A nanobody against the CRISPR-associated endoribonuclease Cas2

A loop methionine, its flexible, hydrophobic side chain flanked by an aspartate on one side and a basic helix on the other, marked the modelled binding site on the CRISPR-associated endoribonuclease Cas2 from Erysipelotrichaceae.

Target sequence: MRLMVAFDLPMVSKRDKRVYTKFRKFLMDDGFIMMQFSVYTRFCRNQADADKHIQRVKSNSPDTGNVRILSITEKQFEDMLLIVGTAIPTGREVDKKFTLVIE

Starting nanobody: QVQLVESGGGSVQAGGSLRLSCAASGKIGSDYYLGWFRQAPGKEREGVAALNLAFGTTYYADSVKGRFTVSLDNAKNTVYLQMNSLKPEDTALYYCAAYNPGSGSGGGEVDADYWGQGTQVTVSA

This is the structural model for those sequences.
Amino acid sequence: MRLMVAFDLPMVSKRDKRVYTKFRKFLMDDGFIMMQFSVYTRFCRNQADADKHIQRVKSNSPDTGNVRILSITEKQFEDMLLIVGTAIPTGREVDKKFTLVIE
Amino acid sequence: QVQLVESGGGSVQAGGSLRLSCAASGKIGSDYYLGWFRQAPGKEREGVAALNLAFGTTYYADSVKGRFTVSLDNAKNTVYLQMNSLKPEDTALYYCAAYNPGSGSGGGEVDADYWGQGTQVTVSA
Repeated sequence: MRLMVAFDLPMVSKRDKRVYTKFRKFLMDDGFIMMQFSVYTRFCRNQADADKHIQRVKSNSPDTGNVRILSITEKQFEDMLLIVGTAIPTGREVDKKFTLVIE
Repeated sequence: QVQLVESGGGSVQAGGSLRLSCAASGKIGSDYYLGWFRQAPGKEREGVAALNLAFGTTYYADSVKGRFTVSLDNAKNTVYLQMNSLKPEDTALYYCAAYNPGSGSGGGEVDADYWGQGTQVTVSA
């Protein structure tokens, strides 16, 4: 199963920038990977693993803006259509040369 | 390459209105905010308002909430700042900027990729 976090945060003040940076860093440290701007995903082994990470996101979310989280199946994630744009490799370390990406 | 050009600055009496424009030449990615900043003489530059291009949401500094409104005209590649109920403390040089919150250093002021030249707003008592 996969968690998807989408967020929209204020970006007017210096404090807003720090809040944004801190939250983004938390997501990456917690094993989320950016799918596209402000949309992050994490693989979870089961519902208990998902529930743990949902609680961590709740505890580390800022109290401004919007933060949303959705749990989906791996089948639903794999079936996601990329209508426009270029896919970012998911669950892989991003290399300096994208020509090394197989798929 | 993006160029930002502000216009619409000028002098008004307190309680008056102005609309600033920021025309962009070139494409700005959806992972950017478009925002307005201002700097009064002897003060630090401060954020005024921002538009999240990914979600179309707007944010405002507390000092301007309810008086200022940001809008976007996609067809003209232009961001507007409607300033109503102007006060003498709104007197400043106003800049528009395009910035990606994930690209700059973590400290200090927002690091913008593109800045306009600024347009002066003067509000007399």

All structures were predicted, and each mutation's effect was inferred from computation rather than measured. Numbering ran sequentially along each chain, not by an antibody scheme.

In the starting model, binder Tyr33, Tyr99 and Pro101 surrounded that methionine, Met11. The nanobody's CDR2 loop gathered around target Asp8, and its framework Glu44 formed a salt bridge with target Lys14. Each variant was made from, and compared with, the best design so far, called the baseline.

Tyr33 to Phe, Asn52 to Arg and Pro101 to Ala together were predicted to impair binding severely. Tyr33 had hydrogen-bonded to the backbone of target Leu9, and Asn52 to target Asp8. Phenylalanine lacks the hydroxyl, and arginine may have been too long for its place, but the variant gave no reliable pose to confirm either explanation.

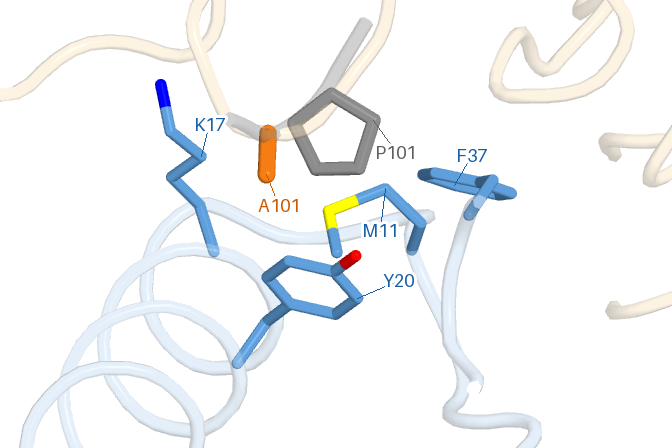
Pro101 (gray) to Ala (orange), laid onto the baseline pose, with target Met11, Tyr20 and Phe37 in blue. Dashes in these pictures mark polar contacts in a single prediction; the discussion ignores those that don't recur across predictions.

Computed binding went down with Tyr99 to Arg. This CDR3 tyrosine had both rested against target Met11 and hydrogen-bonded to its backbone. The arginine could not be placed with confidence; a flexible, charged chain was probably a poor substitute for a ring beside methionine.

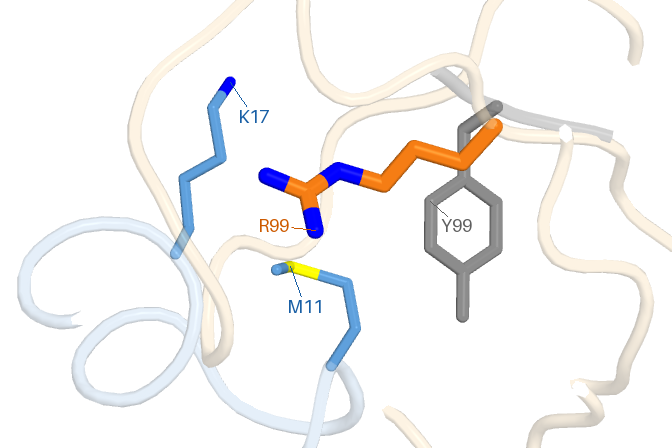
Tyr99 to Arg, laid onto the baseline pose, near target Met11 and Lys17.

Pro101 to Ala alone was predicted to be harmless, though no improvement, and proline stayed. The CDR3 proline had touched target Met11, Tyr20 and Phe37, whereas alanine reached only Tyr20. The wider contact seemed dispensable, which pointed to positions 33 and 52 in the earlier triple mutation.

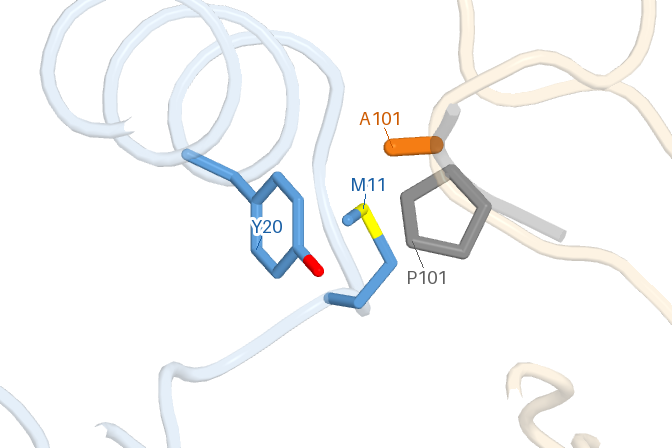
Pro101 to Ala beside target Met11 and Tyr20, with the old binder laid onto the new pose.

Combining Phe55 to Ser, Pro101 to Arg and Gly108 to Ala was computed to be highly unfavorable. Serine removed a CDR2 ring that had lain against target Asp8 and Ser38, while arginine brought charge to a largely hydrophobic patch. Gly108 had only grazed target Lys14. No dependable pose emerged, and the effects could not be separated.

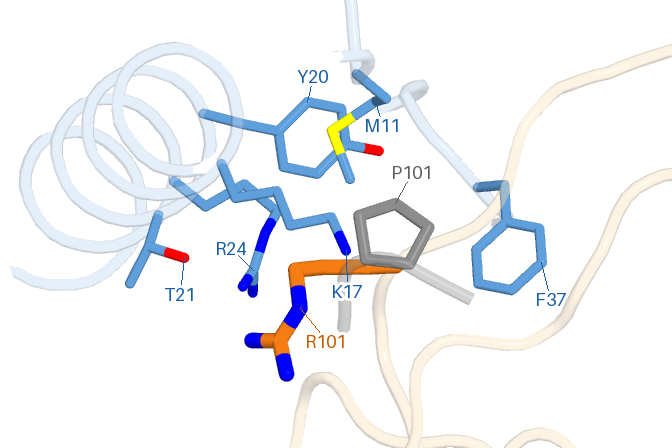
Pro101 to Arg among target Met11, Lys17, Tyr20, Arg24 and Phe37.

Tyr33 to Asn, in CDR1, was expected to hurt badly. The complex became uncertain, but asparagine was presumably too short to cover target Met11 and reach the Leu9 backbone as tyrosine had. An ability to form hydrogen bonds was apparently not enough.

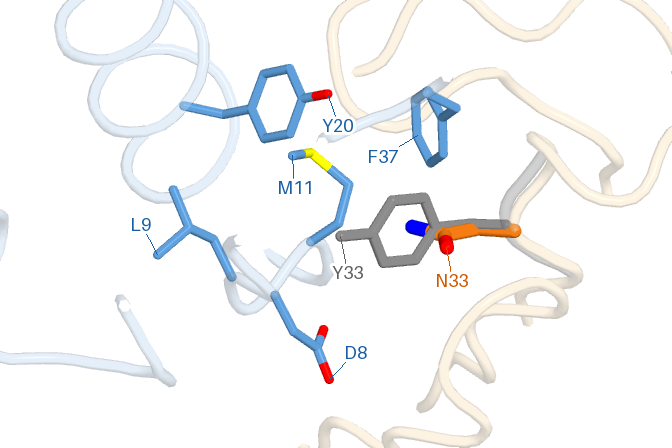
Tyr33 to Asn, laid onto the baseline pose, near target Asp8, Leu9 and Met11.

With Phe55 to Ile, computed binding fell steeply. Although no trustworthy pose was obtained, the result suggested that shape mattered: isoleucine is also hydrophobic, but its branched chain cannot offer the flat face that phenylalanine had presented to target Asp8 and Ser38.

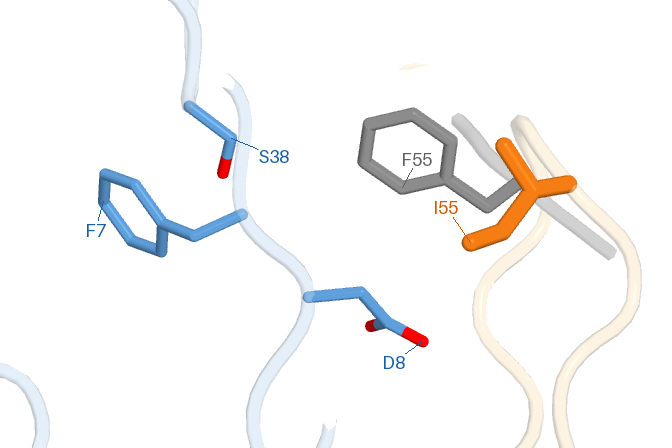
Phe55 to Ile beside target Phe7, Asp8 and Ser38.

Val110 to Ile was predicted to improve binding and entered the baseline. The CDR3 valine had merely brushed target Ser13 and Lys17, whereas isoleucine settled against Met11 and Val12. Its extra carbon probably let it bury more of the loop's nonpolar surface.

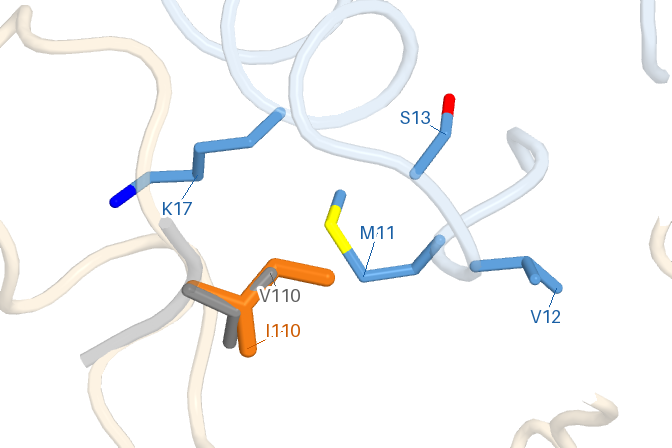
Val110 to Ile with target Met11, Val12, Ser13 and Lys17.

Thr57 to His, in CDR2, was computed to be unfavorable. Threonine had touched and hydrogen-bonded to target Asp8. Histidine did the same with both Asp8 and target Asn66, and binder Tyr33 and Asn52 gained contacts with Asp8 as well. These richer contacts did not explain the decline, and threonine was retained.

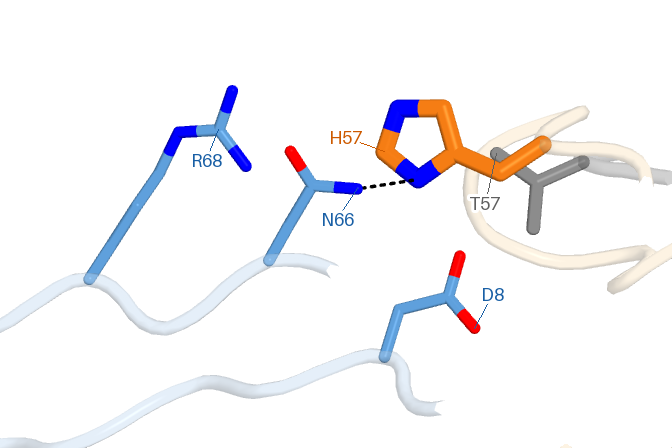
Thr57 to His near target Asp8, Asn66 and Arg68.

Ser103 to Arg left computed binding about level and was not kept. The CDR3 serine had skimmed target Arg24, and arginine only skimmed Lys96, although binder Tyr33 gained contact with target Phe37. Neither side chain at position 103 seemed engaged enough to matter.

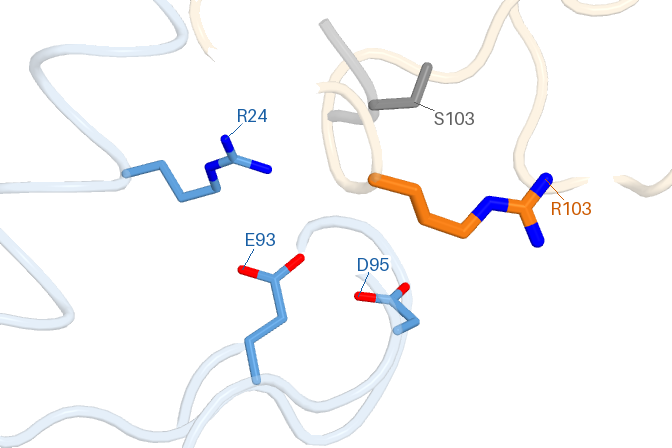
Ser103 to Arg with target Arg24, Glu93 and Asp95.

A variant carrying Ser30 to Phe, Tyr33 to Ile and Asn100 to Tyr was predicted to be very harmful. Ser30 and Asn100 had made only glancing contact with target Phe37, and the new complex could not be modelled reliably. Losing the hold of Tyr33 on target Leu9 and Met11 was a plausible cause, though the added rings may have contributed.

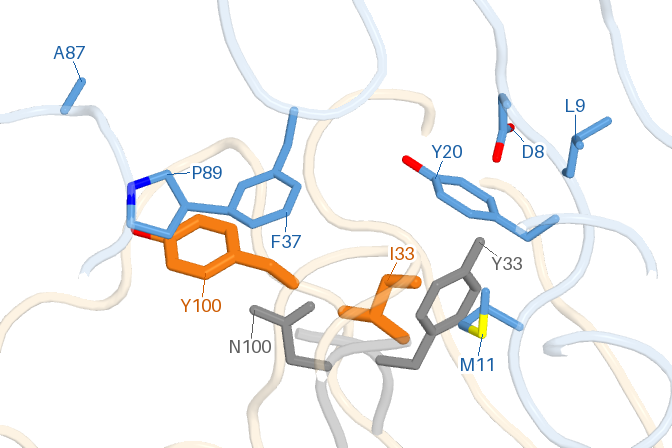
Tyr33 to Ile and Asn100 to Tyr with target Leu9, Met11, Tyr20 and Phe37.

Tyr59 to Phe, Ser105 to Gly and Asp111 to Glu were together expected to help, and all were carried forward. In CDR2, Phe59 gave up tyrosine's hydrogen bonds to target Asp8 but still lay against Asp8, Leu9 and Pro10. In CDR3, position 105 remained at the fringe of target Lys17, position 111 had no steady contact before or after, and Pro101 gained contact with Lys17. The hydroxyl appeared expendable, but no single mutation could be credited.

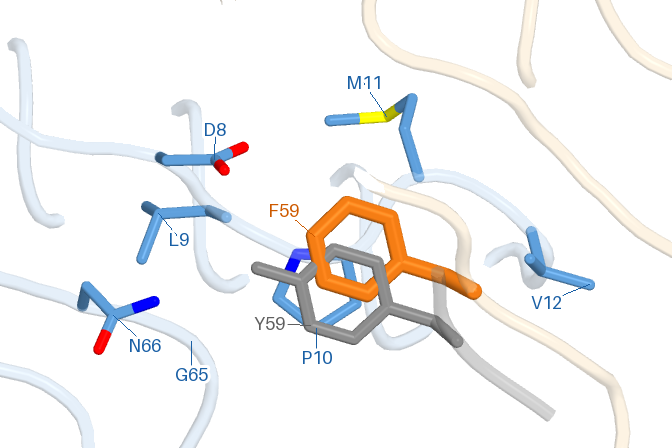
Tyr59 to Phe beside target Asp8, Leu9 and Pro10.

Ser30 to Gly, Asn100 to Tyr and Gly108 to Asn sent computed binding sharply down. Gly30 made no steady contact, while Tyr100 met target Phe37 and Asn108 met Arg18. The pose shifted, however, and among other rearrangements binder Ala54 left Phe37. The larger side chains may have won their contacts at the expense of the overall fit.

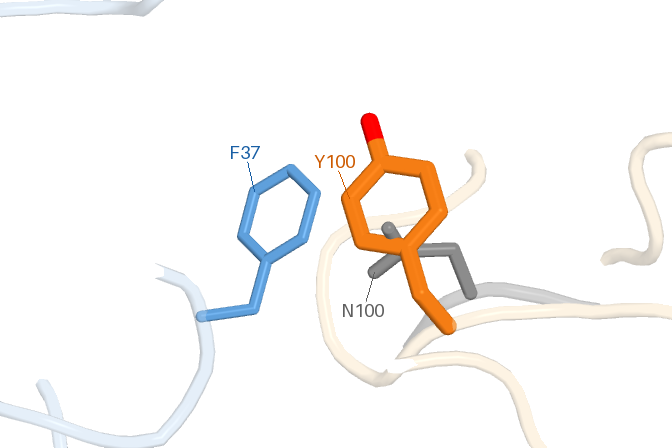
Asn100 to Tyr beside target Phe37.

Gly102 to Asp was computed to be favorable and joined the baseline. Glycine had scarcely reached target Tyr20 and Arg24. From the same CDR3 position, aspartate formed a salt bridge with Arg24, hydrogen-bonded to Tyr20 and nestled against both and Phe37. The backbone of binder Ser103 also gained a hydrogen bond to target Lys17, as Pro101 lost touch with that lysine. A carboxylate probably suited this helix because it found a positive charge and a hydroxyl donor side by side.

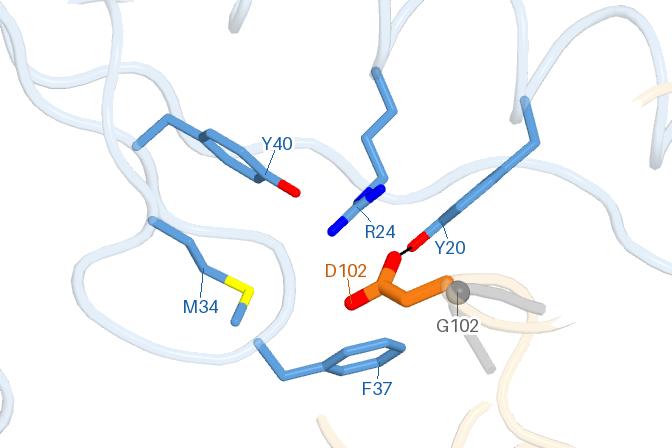
Gly102 to Asp with target Tyr20, Arg24 and Phe37.

Phe59 to Tyr, Asp102 to Gly and Ile110 to Val, all returns to starting residues, were predicted to impair binding greatly. Tyr59 recovered its hydrogen bonds to target Asp8, but the links from position 102 to target Tyr20 and Arg24 disappeared, as did the packing of position 110 against Met11 and Val12. The restored hydroxyl evidently could not compensate.

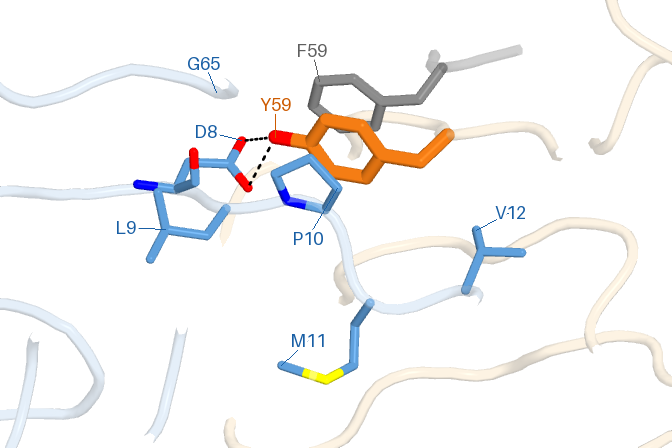
Phe59 to Tyr near target Asp8, Leu9 and Pro10.

Phe59 to Tyr and Asp102 to Gly, this time with Pro101 to Leu, were expected to do great harm. Tyr59 again bonded to target Asp8, and leucine added target Phe7 and Ser38 to proline's partners. Yet the Arg24 salt bridge was gone, binder Ala54 left Phe37, and binder Phe55 left Ser38. Both the missing carboxylate and crowding by leucine may have counted.

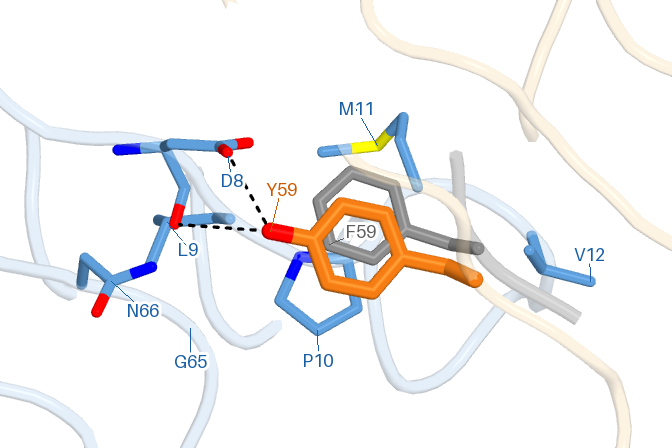
Phe59 to Tyr with target Asp8, Leu9, Pro10 and Asn66.

With Asn52 to Arg, Pro101 to Arg and Gly106 to Thr, computed binding dropped far below the baseline. Gly106 had lightly touched target Thr21, while the arginines replaced a compact partner of target Asp8 and a nonpolar neighbor of Met11. Excess bulk and charge were likely problems, but no credible pose was available to show it.

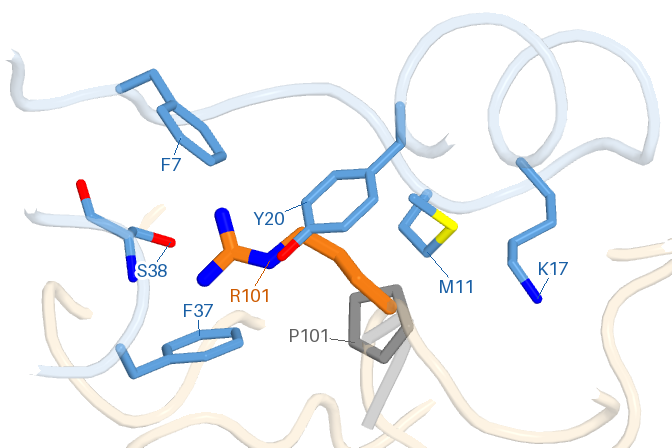
Pro101 to Arg, laid onto the baseline pose, near target Met11, Tyr20 and Phe37.

The best design overall carried Tyr59 to Phe, Gly102 to Asp, Ser105 to Gly, Val110 to Ile and Asp111 to Glu. Its predicted binding was far better than that of the starting nanobody, and its interface was modelled with confidence.

Final sequence: QVQLVESGGGSVQAGGSLRLSCAASGKIGSDYYLGWFRQAPGKEREGVAALNLAFGTTFYADSVKGRFTVSLDNAKNTVYLQMNSLKPEDTALYYCAAYNPDSGGGGGEIEADYWGQGTQVTVSA

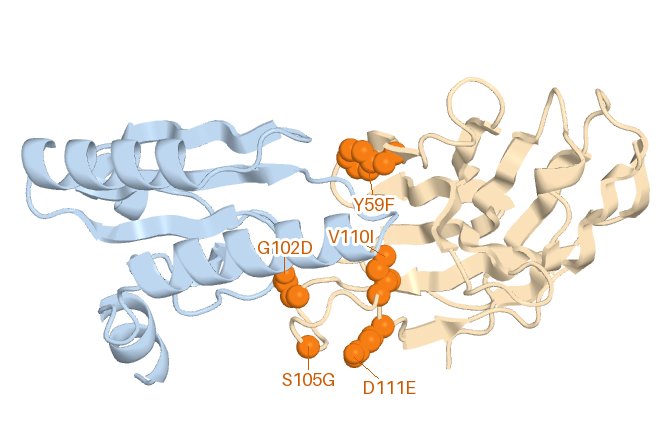
The final complex, with the target pale blue, the binder pale orange and the side chains changed from the start as orange spheres.

The predictions favored a binder that enclosed target Met11, with tyrosines at 33 and 99 to cover its side chain and bond to the loop backbone, and isoleucine at 110 to extend the cover to Val12. Around target Asp8 they favored compact polar residues at binder positions 52 and 57 and aromatic rings at 55 and 59, the latter needing no hydroxyl. Facing target Tyr20 and Arg24, they favored aspartate at 102 beside a small residue, proline or alanine, at 101. They argued against giving up the rings at 33, 55 or 99, against histidine at 57, and against the combinations that put arginine at 52 or bulky side chains at 100 or 101, even when those added contacts.